# A helical minibinder against a tail assembly chaperone

The starting design was a 92-residue minibinder that lay with its first helix along a helical face of the target, a tail assembly chaperone from an unclassified Amycolatopsis, or possibly one domain of it. All structures and binding effects described here were computed, and none was measured at the bench.

Target sequence: MAVKTFKVAARRAGSSKKKADVPFKLTGDSTIYHINGETSGDALAVLSAEFAQAEDAKDNVKLTSAFLEMLQAMFTEDTYRALTAKIRTGKLAIDELTPVIEWAVEELSGRPTTSQSA

Starting binder: NNNSSSGGGGLLSDDMLIPMLLIVIVLLAAAGDPAFDRAIRRLRRRILELMESDDEDDERALRRIARAARRDRREAARRAFRFYRRWRRRRQ

Folding the sequences together gives this model.
């Protein structure tokens, strides 16, 4: 039996139309952080399903892991490392990220993909 | 059970969990896959439980948010966060 091959879209079909990372700052912090403009809604939906499963199982370790994976998808690699380092060392409370996460979800959710036929 | 400084300092407190679950509902509903429908219903119930709400208006608002997410994910997220912030103000 022949193996079926499917064509997938190239990620950077048009360089000038690539979704840009979006900068933000925290009060009292001179660092410029970025949300990852390339994160797809499908990737966030998959991670959301893992978060939901962890909550349903009441598994705090998996819930924390799924939460961190969502952060890693929403932020650029450098931003994710910087924010989690601050959380790990007590310089940032996770609750302080809530408005940032809300804003980031709105920004990533409002960005259409390149194809809009539906 | 009152408010403010009673927190245990857990990683995902109820104040963080509720908005995270709202985000999850919006993203799963926007995916449009019927396989998520049961999870979405359980998450809506969980949010109402965490809010300690039996209000039909809250239940209806959550259903509207999930339905809106299938058409416009960003607008649904905005409605979800407004719903959450309104609830927090009622607790004060």
């Amino acid at each position: 039996m022949a193996v079926k091959t499917f064509k997938v879209a190239a990620r950077r079909a048009g360089s000038s139309k690539k979704k840009a990372d979006v900068p933000f700052k925290l009060t009292g912090d001179s660092t410029i952080y970025h949300i990852n403009g390339e994160t797809s809604g499908d990737a966030l939906a998959v991670l959301s399903a893992e978060f939901a499963q962890a909550e349903d199982a009441k598994d705090n370790v998996k819930l924390t892991s799924a939460f961190l994976e969502m952060l890693q998808a929403m932020f650029t690699e450098d931003t994710y490392r910087a924010l989690t380092a601050k959380i790990r060392t007590g310089k940032l409370a996770i609750d302080e990220l809530t408005p940032v996460i809300e804003w980031a979800v709105e920004e990533l959710s409002g960005r259409p993909t390149t194809s809009q036929s539906a | 059970n009152n408010n403010s400084s009673s927190g245990g300092g857990g990683l995902l407190s109820d104040d963080m969990l509720i908005p995270m679950l709202l985000i999850v509902i919006v993203l799963l509903a926007a995916a449009g896959d019927p396989a998520f429908d049961r999870a979405i219903r359980r998450l809506r119930r969980r949010i109402l439980e965490l809010m300690e709400s039996d209000d039909e208006d809250d239940e209806r608002a959550l259903r509207r948010i999930a339905r809106a997410a299938r058409r416009d994910r960003r607008e649904a997220a905005r409605r979800a966060f407004r719903f959450y912030r309104r609830w927090r103000r009622r607790r004060q």

The binder's Leu12, Met16 and Met20 covered a hydrophobic patch around target Phe51 and Phe67. From its second and fourth helices, arginines reached target Glu55, Asp56 and Glu102. Each round changed the best design so far, which we will call the reference. Changed residues were always the binder's.

## Round 1: Leu16, Phe28, Phe46 and Ser78

We begin with leucine in place of Met16, phenylalanine in place of both Leu28 and Arg46, and serine in place of Arg78. Met16 had rested on target Phe67, Ile94 and Thr98, and Leu28 on target Ser48 and Ala49. Arg46 had paired with target Glu55, while Arg78 touched target Glu106.

The predicted effect was strongly negative. No reliable pose emerged, so the cause could not be traced.

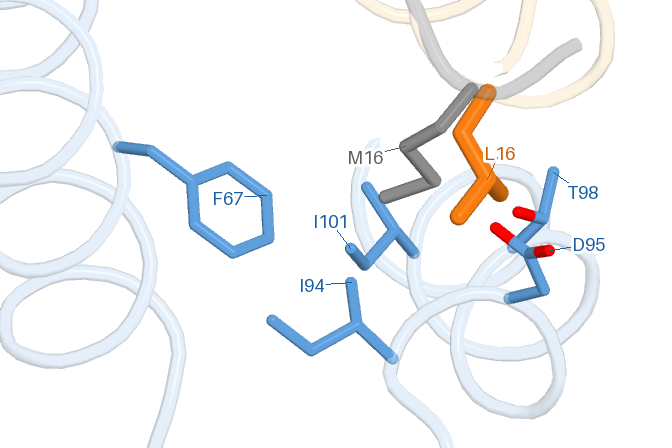
Leucine in place of Met16, overlaid on the earlier pose near target Phe67, Ile94 and Thr98, with the old side chain gray, the new one orange and target residues blue. The close-ups each come from a single predicted structure, whose polar contacts are dashed; the text goes by what most predictions agree on, which may be fewer bonds.

## Round 2: Phe23 and His85

Next came phenylalanine in place of Ile23, which lay against target Val105, and histidine in place of Arg85, the salt-bridge partner of target Glu102.

This variant was predicted to bind worse, and its placement was uncertain. The ring may have been too bulky, or the shorter, mostly neutral histidine a poor partner for glutamate.

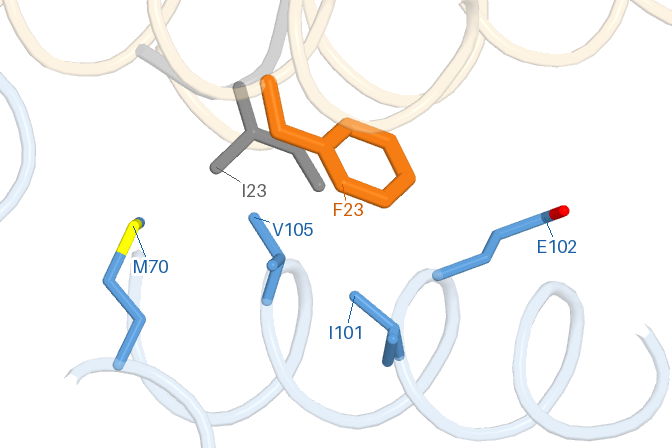
Phenylalanine in place of Ile23, with target Met70, Ile101 and Val105.

## Round 3: Phe17 and Pro77

Here we had phenylalanine in place of Leu17, which contacted target Phe51 and Glu55, and proline in place of Ala77, which grazed target Val105 and Glu106.

Together they were predicted to weaken binding greatly, leaving no dependable pose. Proline lacks the backbone hydrogen that a helix needs, so it may have distorted the fourth helix.

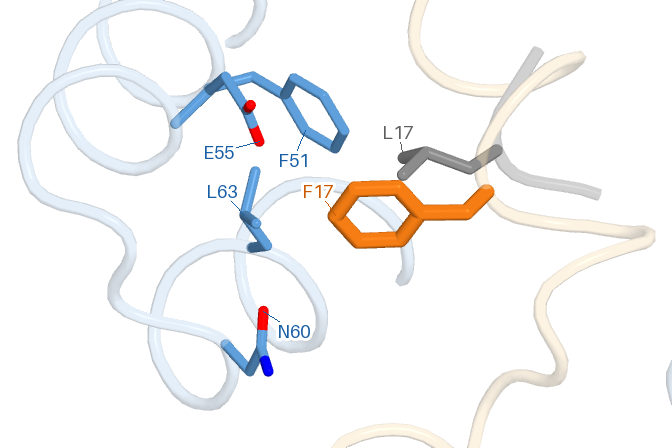
Phenylalanine in place of Leu17, with target Phe51, Glu55 and Leu63.

## Round 4: Gly73 and Tyr87

This round put glycine in place of Arg73, which leaned on target Ser109, and tyrosine in place of Trp87, which had no lasting target contact.

The result was far inferior by the score. The model could not settle on a complex, and the contacts offered no explanation.

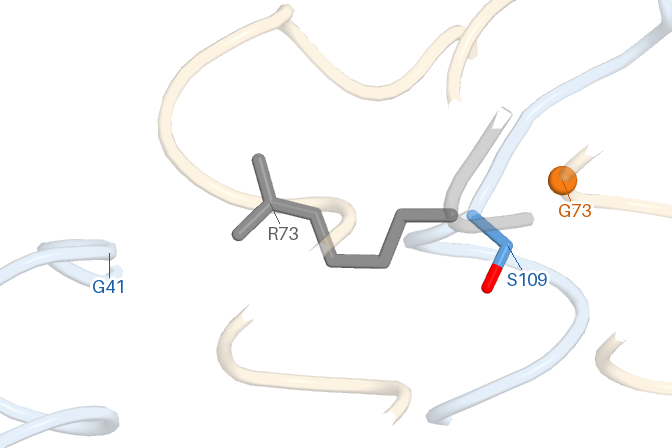
Glycine in place of Arg73, with target Gly41 and Ser109.

## Round 5: Gln12, Glu28, Ile77 and Tyr81

The changes were glutamine in place of Leu12, glutamate in place of Leu28, isoleucine in place of Ala77 and tyrosine in place of Phe81. Leu12 had covered target Phe51, Leu63 and Phe67, and Leu28 target Ser48 and Ala49. Phe81 had rested on target Glu102 and Glu106, with Ala77 just brushing the latter.

The set was predicted to diminish binding sharply. No trustworthy pose remained, plausibly because two interface leucines had turned polar.

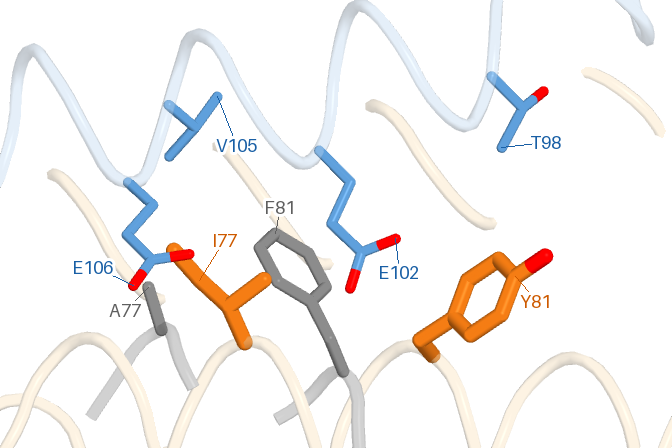
Tyrosine in place of Phe81 and isoleucine in place of Ala77, with target Glu102, Val105 and Glu106.

## Round 6: Ala24 and Phe27

Now consider alanine in place of Val24 and phenylalanine in place of Leu27. Both old residues had touched target Ser48, and the valine also met target Phe51.

This pair was predicted to boost binding greatly and became the reference. Ala24 stayed on target Ser48, Phe27 reached target Leu44 and Val105, and Met16 gained target Leu97 and Ile101. Perhaps the smaller residue let the helix settle while the ring filled hydrophobic space one turn along.

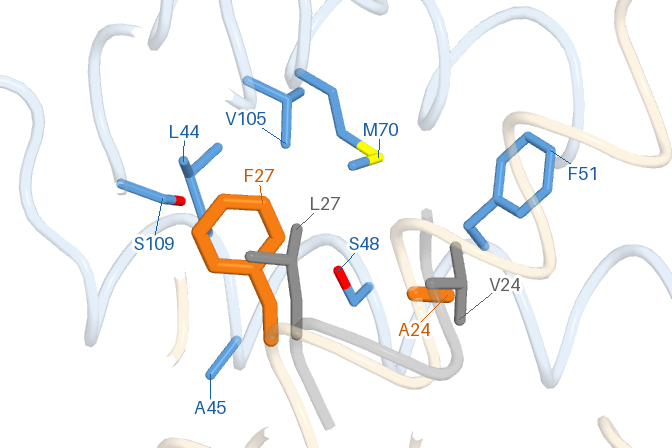
Phenylalanine in place of Leu27 and alanine in place of Val24, with target Leu44, Ser48, Phe51 and Val105.

## Round 7: Glu8, Ile21, Met28 and Met46

This variant carried glutamate in place of Gly8, isoleucine in place of Leu21, and methionine in place of both Leu28 and Arg46. Gly8 had skimmed target Asn60, Leu21 had met target Phe51 and Glu55, and Leu28 target Ser48 and Ala49. Arg46 had bridged to target Glu55.

It was predicted to bind much worse. Glu8 made a backbone hydrogen bond to target Asn60, and Met28 kept the leucine's partners. However, the salt bridge vanished, and positions 17 and 21 both let go of target Glu55, losses that may have added up.

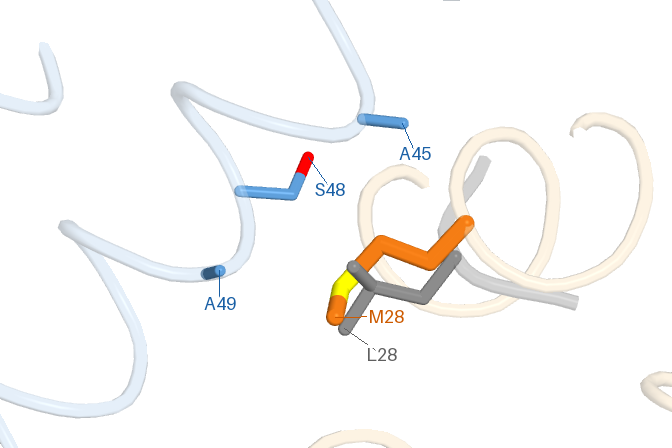
Methionine in place of Leu28, with target Ala45, Ser48 and Ala49.

## Round 8: Pro36 and His46

In the second helix came proline in place of Phe36, which lightly touched target Ala49, and histidine in place of Arg46, the partner of target Glu55.

A large negative effect was predicted. Pro36 made no steady contact, His46 met the glutamate without a salt bridge, and Met20 lost target Ile101. Proline may have disturbed the helix and shifted the wider interface.

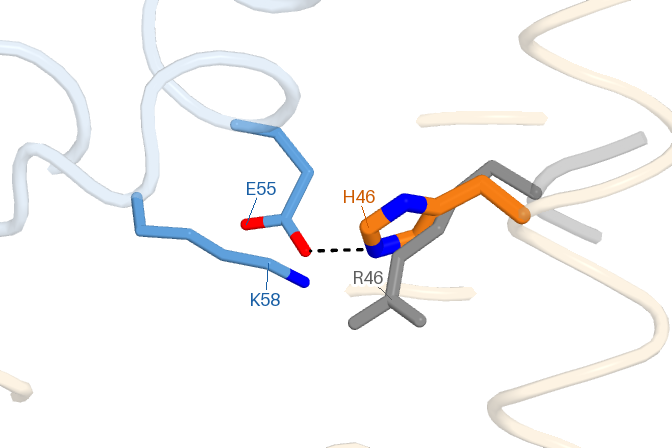
Histidine in place of Arg46, with target Glu55 and Lys58.

## Round 9: Gln11 and Glu42

Then we had glutamine in place of Leu11, which sat on target Thr64 and Ile94, and glutamate in place of Arg42, at the fringe of target Asp56.

These changes were predicted to weaken binding. Gln11 only grazed target Asn60, and Glu42 brought negative charge close to target Asp56. Lost hydrophobic cover and repulsion were both plausible causes.

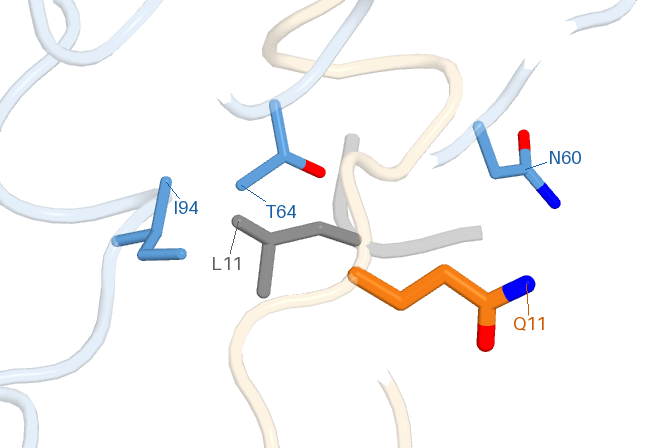
Glutamine in place of Leu11, with target Asn60, Thr64 and Ile94.

## Round 10: Tyr36, Asp39, Gly52 and Gly73

This round brought tyrosine in place of Phe36, aspartate in place of Ala39, and glycine in place of both Glu52 and Arg73. Phe36 had brushed target Ala49 and Arg73 had hydrogen-bonded to target Ser109, while the others had no regular partners.

The variant was superior by the score and became the reference. Tyr36 lay across target Ala45 and Ala49, Asp39 edged toward target Gln53, and Phe27 gained target Met70. That added packing may have outweighed the lost hydrogen bond and some lost first-helix contacts. Notice that Gly73, also present in round 4, was tolerated in this setting.

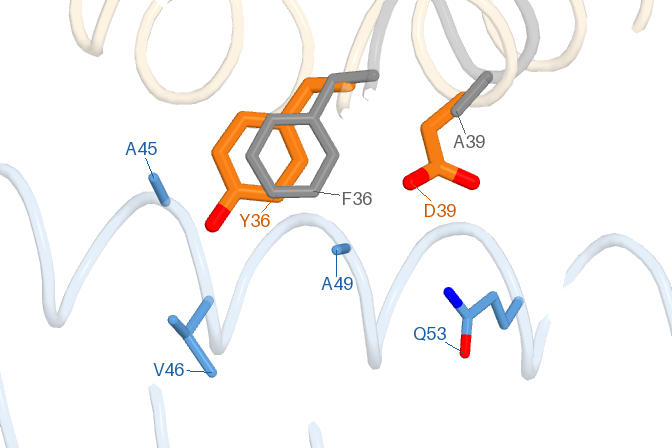
Tyrosine in place of Phe36 and aspartate in place of Ala39, with target Ala45, Ala49 and Gln53.

## Round 11: Asn17, Leu31 and Asn43

Next were asparagine in place of both Leu17 and Leu43, and leucine in place of Ala31. Leu17 had contacted target Phe51 and Glu55, Leu43 target Ala52, and Ala31, faintly, target Ala45.

The combination was predicted to diminish binding severely, with no credible pose. Asparagine suits helices poorly, and Leu31 may have lacked room.

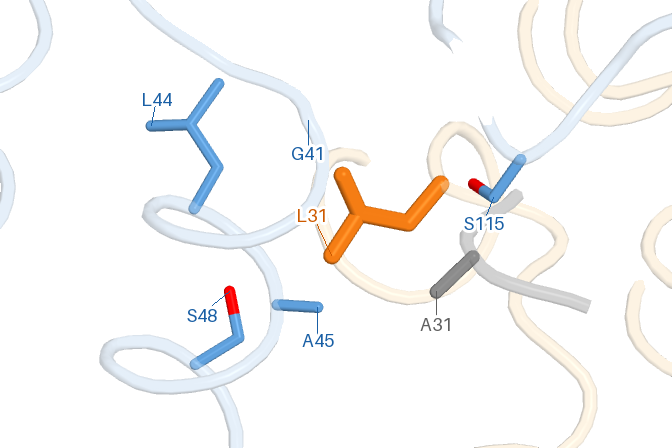
Leucine in place of Ala31, overlaid on the earlier pose near target Leu44, Ala45 and Ser48.

## Round 12: Val24, Leu27 and Arg73

Three starting residues returned: valine in place of Ala24, leucine in place of Phe27 and arginine in place of Gly73. Ala24 had touched target Ser48, Phe27 target Leu44, Met70 and Val105, and Gly73 had skirted target Ser109.

The predicted effect was large and negative. Val24 regained target Phe51 and Arg73 rested on target Ser109, but Leu27 fell short of target Met70 and Val105. Leu28 and Tyr36 also lost target Ala45. With round 6, this suggested that the small residue and the ring mattered, at least as a pair.

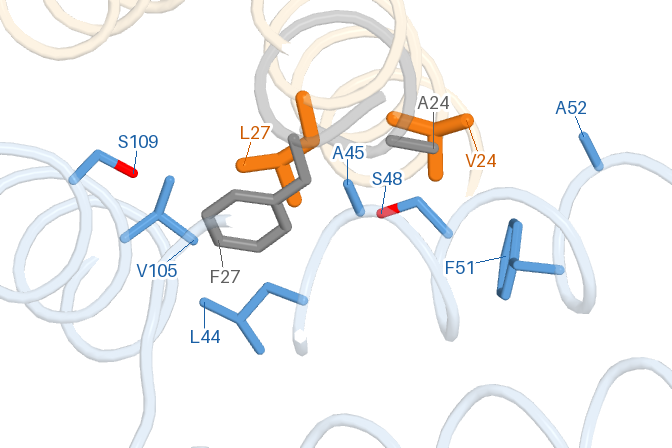
Leucine in place of Phe27 and valine in place of Ala24, with target Leu44, Ser48, Phe51 and Val105.

## Round 13: Ala8 and Leu19

Here came alanine in place of Gly8 and leucine in place of Pro19. Neither old residue held a steady target contact in the reference.

The pair was predicted to strengthen binding and was carried forward. Ala8 stayed free, while Leu19 settled on target Thr98. Removing proline may also have steadied the first helix.

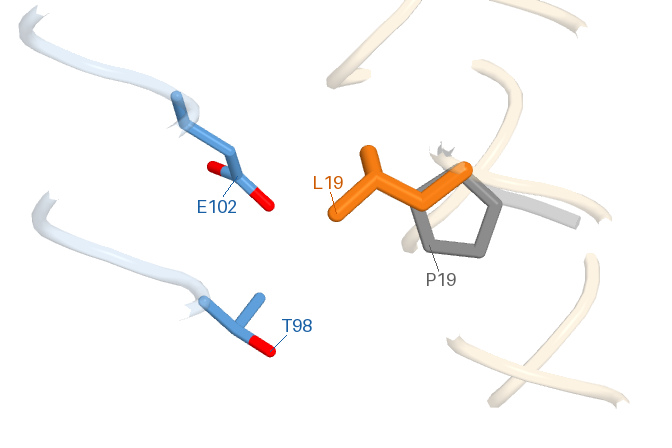
Leucine in place of Pro19, with target Thr98 and Glu102.

## Round 14: Lys17, Val23 and Ala43

This set put lysine in place of Leu17, valine in place of Ile23 and alanine in place of Leu43. Leu17 had met target Phe51, Glu55 and Leu63, Ile23 target Val105, and Leu43 target Ala52.

Predicted to bind better, it became the reference. Lys17 lay along target Leu63 and Glu55, Val23 kept its partner, and Ala43 only brushed target Ala52. Leu19 and Met20 both gained target Ile101. The trimmed side chains may have allowed closer seating, and lysine probably suited this partly greasy, partly acidic edge.

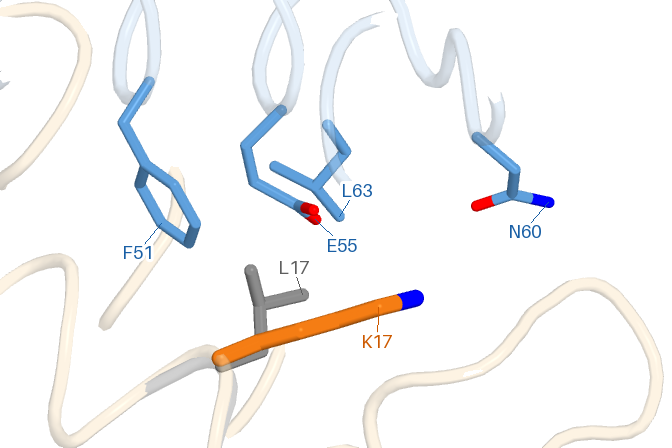
Lysine in place of Leu17, with target Phe51, Glu55 and Leu63.

## Round 15: Met13, Gly24 and Leu46

We then had methionine in place of Ser13, glycine in place of Ala24 and leucine in place of Arg46. Ser13 had hydrogen-bonded to target Asp95, Ala24 had touched target Ser48, and Arg46 had paired with target Glu55.

Predicted binding was essentially unchanged, so the reference stood. Met13 lost the bond and Gly24 made little contact, but Leu46 spread over target Ala52, Glu55 and Asp56. Lys17 took over the salt bridge, which may explain why losing Arg46 was tolerated here.

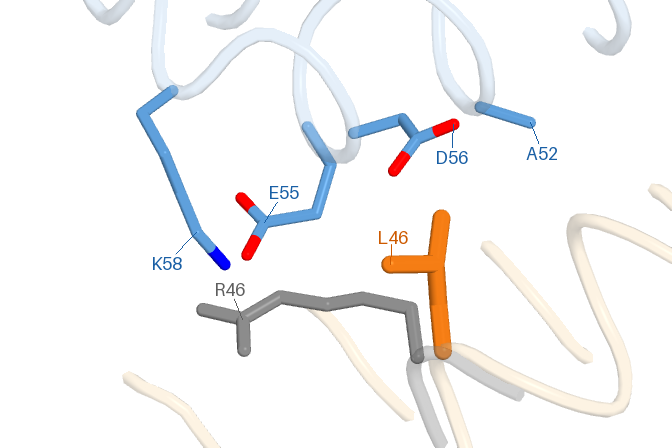
Leucine in place of Arg46, with target Ala52, Glu55 and Asp56.

## Round 16: Tyr27, Lys42 and Gln74

The changes were tyrosine in place of Phe27, lysine in place of Arg42 and glutamine in place of Arg74. The ring had touched target Leu44, Met70 and Val105, and the arginines had paired with target Asp56 and Glu107, respectively.

The variant was about level by the score and was not kept. Tyr27 lost only target Met70, Lys42 preserved the salt bridge, and Gln74 traded its own for a hydrogen bond to the backbone of target Glu106. Similar chemistry apparently did similar work.

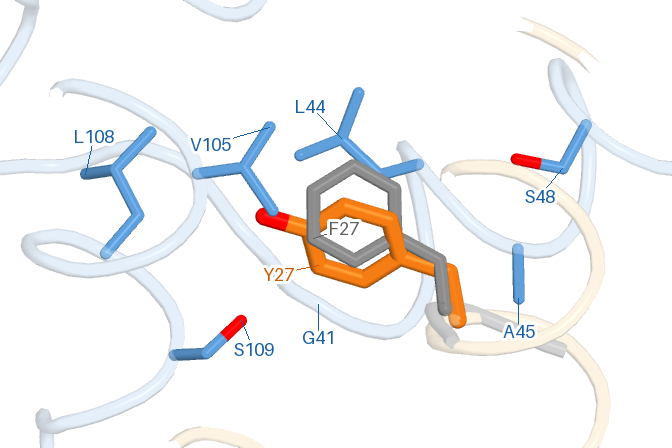
Tyrosine in place of Phe27, with target Leu44, Ser48 and Val105.

## Round 17: Trp12, Tyr19 and His85

This round placed tryptophan in place of Leu12, tyrosine in place of Leu19 and histidine in place of Arg85. Leu12 had covered target Phe51, Leu63, Phe67 and Ile94, and Leu19 target Thr98 and Ile101. Arg85 had bridged to target Glu102.

The predicted effect was negative, and the reference stayed. Trp12 hydrogen-bonded to target Thr64, Tyr19 to the target backbone, and His85 to target Glu102. Yet that salt bridge was gone, Ser13 released target Asp95, and Met16 lost target Phe67 and Ile101. The larger rings may have pried their neighbours away.

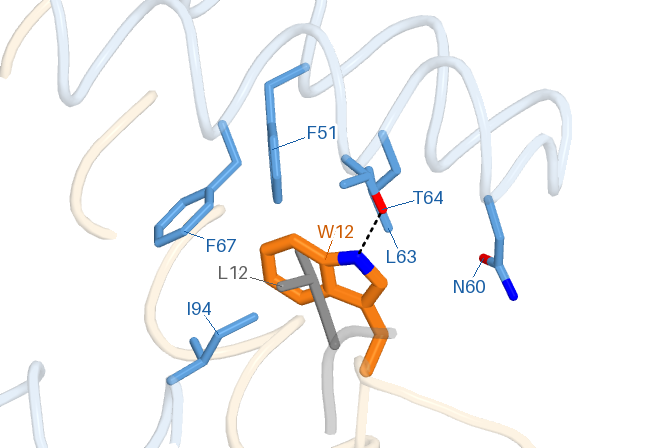
Tryptophan in place of Leu12, with target Phe51, Leu63, Thr64 and Phe67.

## The final design and what the target asks for

The best design came from round 14 and combined the changes of rounds 6, 10, 13 and 14. It had a confidently modelled interface and was predicted to bind far better than the start.

Final binder: NNNSSSGAGGLLSDDMKILMLLVAIVFLAAAGDPAYDRDIRRARRRILELMGSDDEDDERALRRIARAARRDGREAARRAFRFYRRWRRRRQ

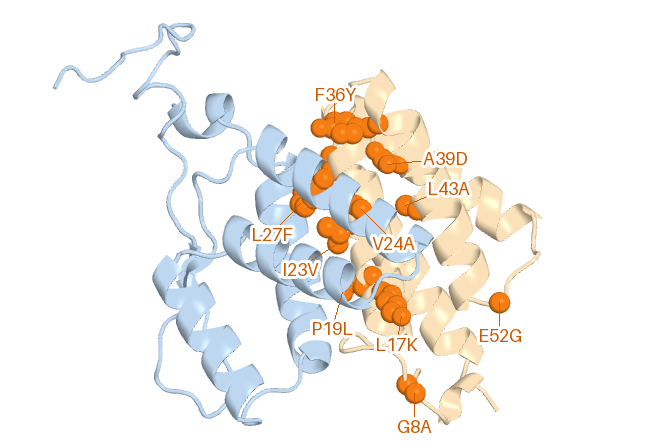
The final complex, with the target pale blue, the binder pale orange and side chains that differ from the start as orange spheres.

Because changes always came in groups, the lessons for single positions remain inferences. The predictions favored nonpolar side chains at binder positions 11, 12, 16, 19 and 20, covering target Phe51, Phe67, Ile94 and Ile101. Further along, they favored a compact residue at 23, a very small one at 24 facing target Ser48, and an aromatic ring at 27 reaching target Leu44 and Val105. Leu28 and Tyr36 covered target Ala45 and Ala49.

Around that core, the predictions favored positive partners for the target's acids: position 17 or 46 for Glu55, 42 for Asp56 and 85 for Glu102. They argued against prolines in the contacting helices, polar replacements at 11 or 12, negative charge beside target Asp56, and extra bulk that gains hydrogen bonds at the expense of core packing.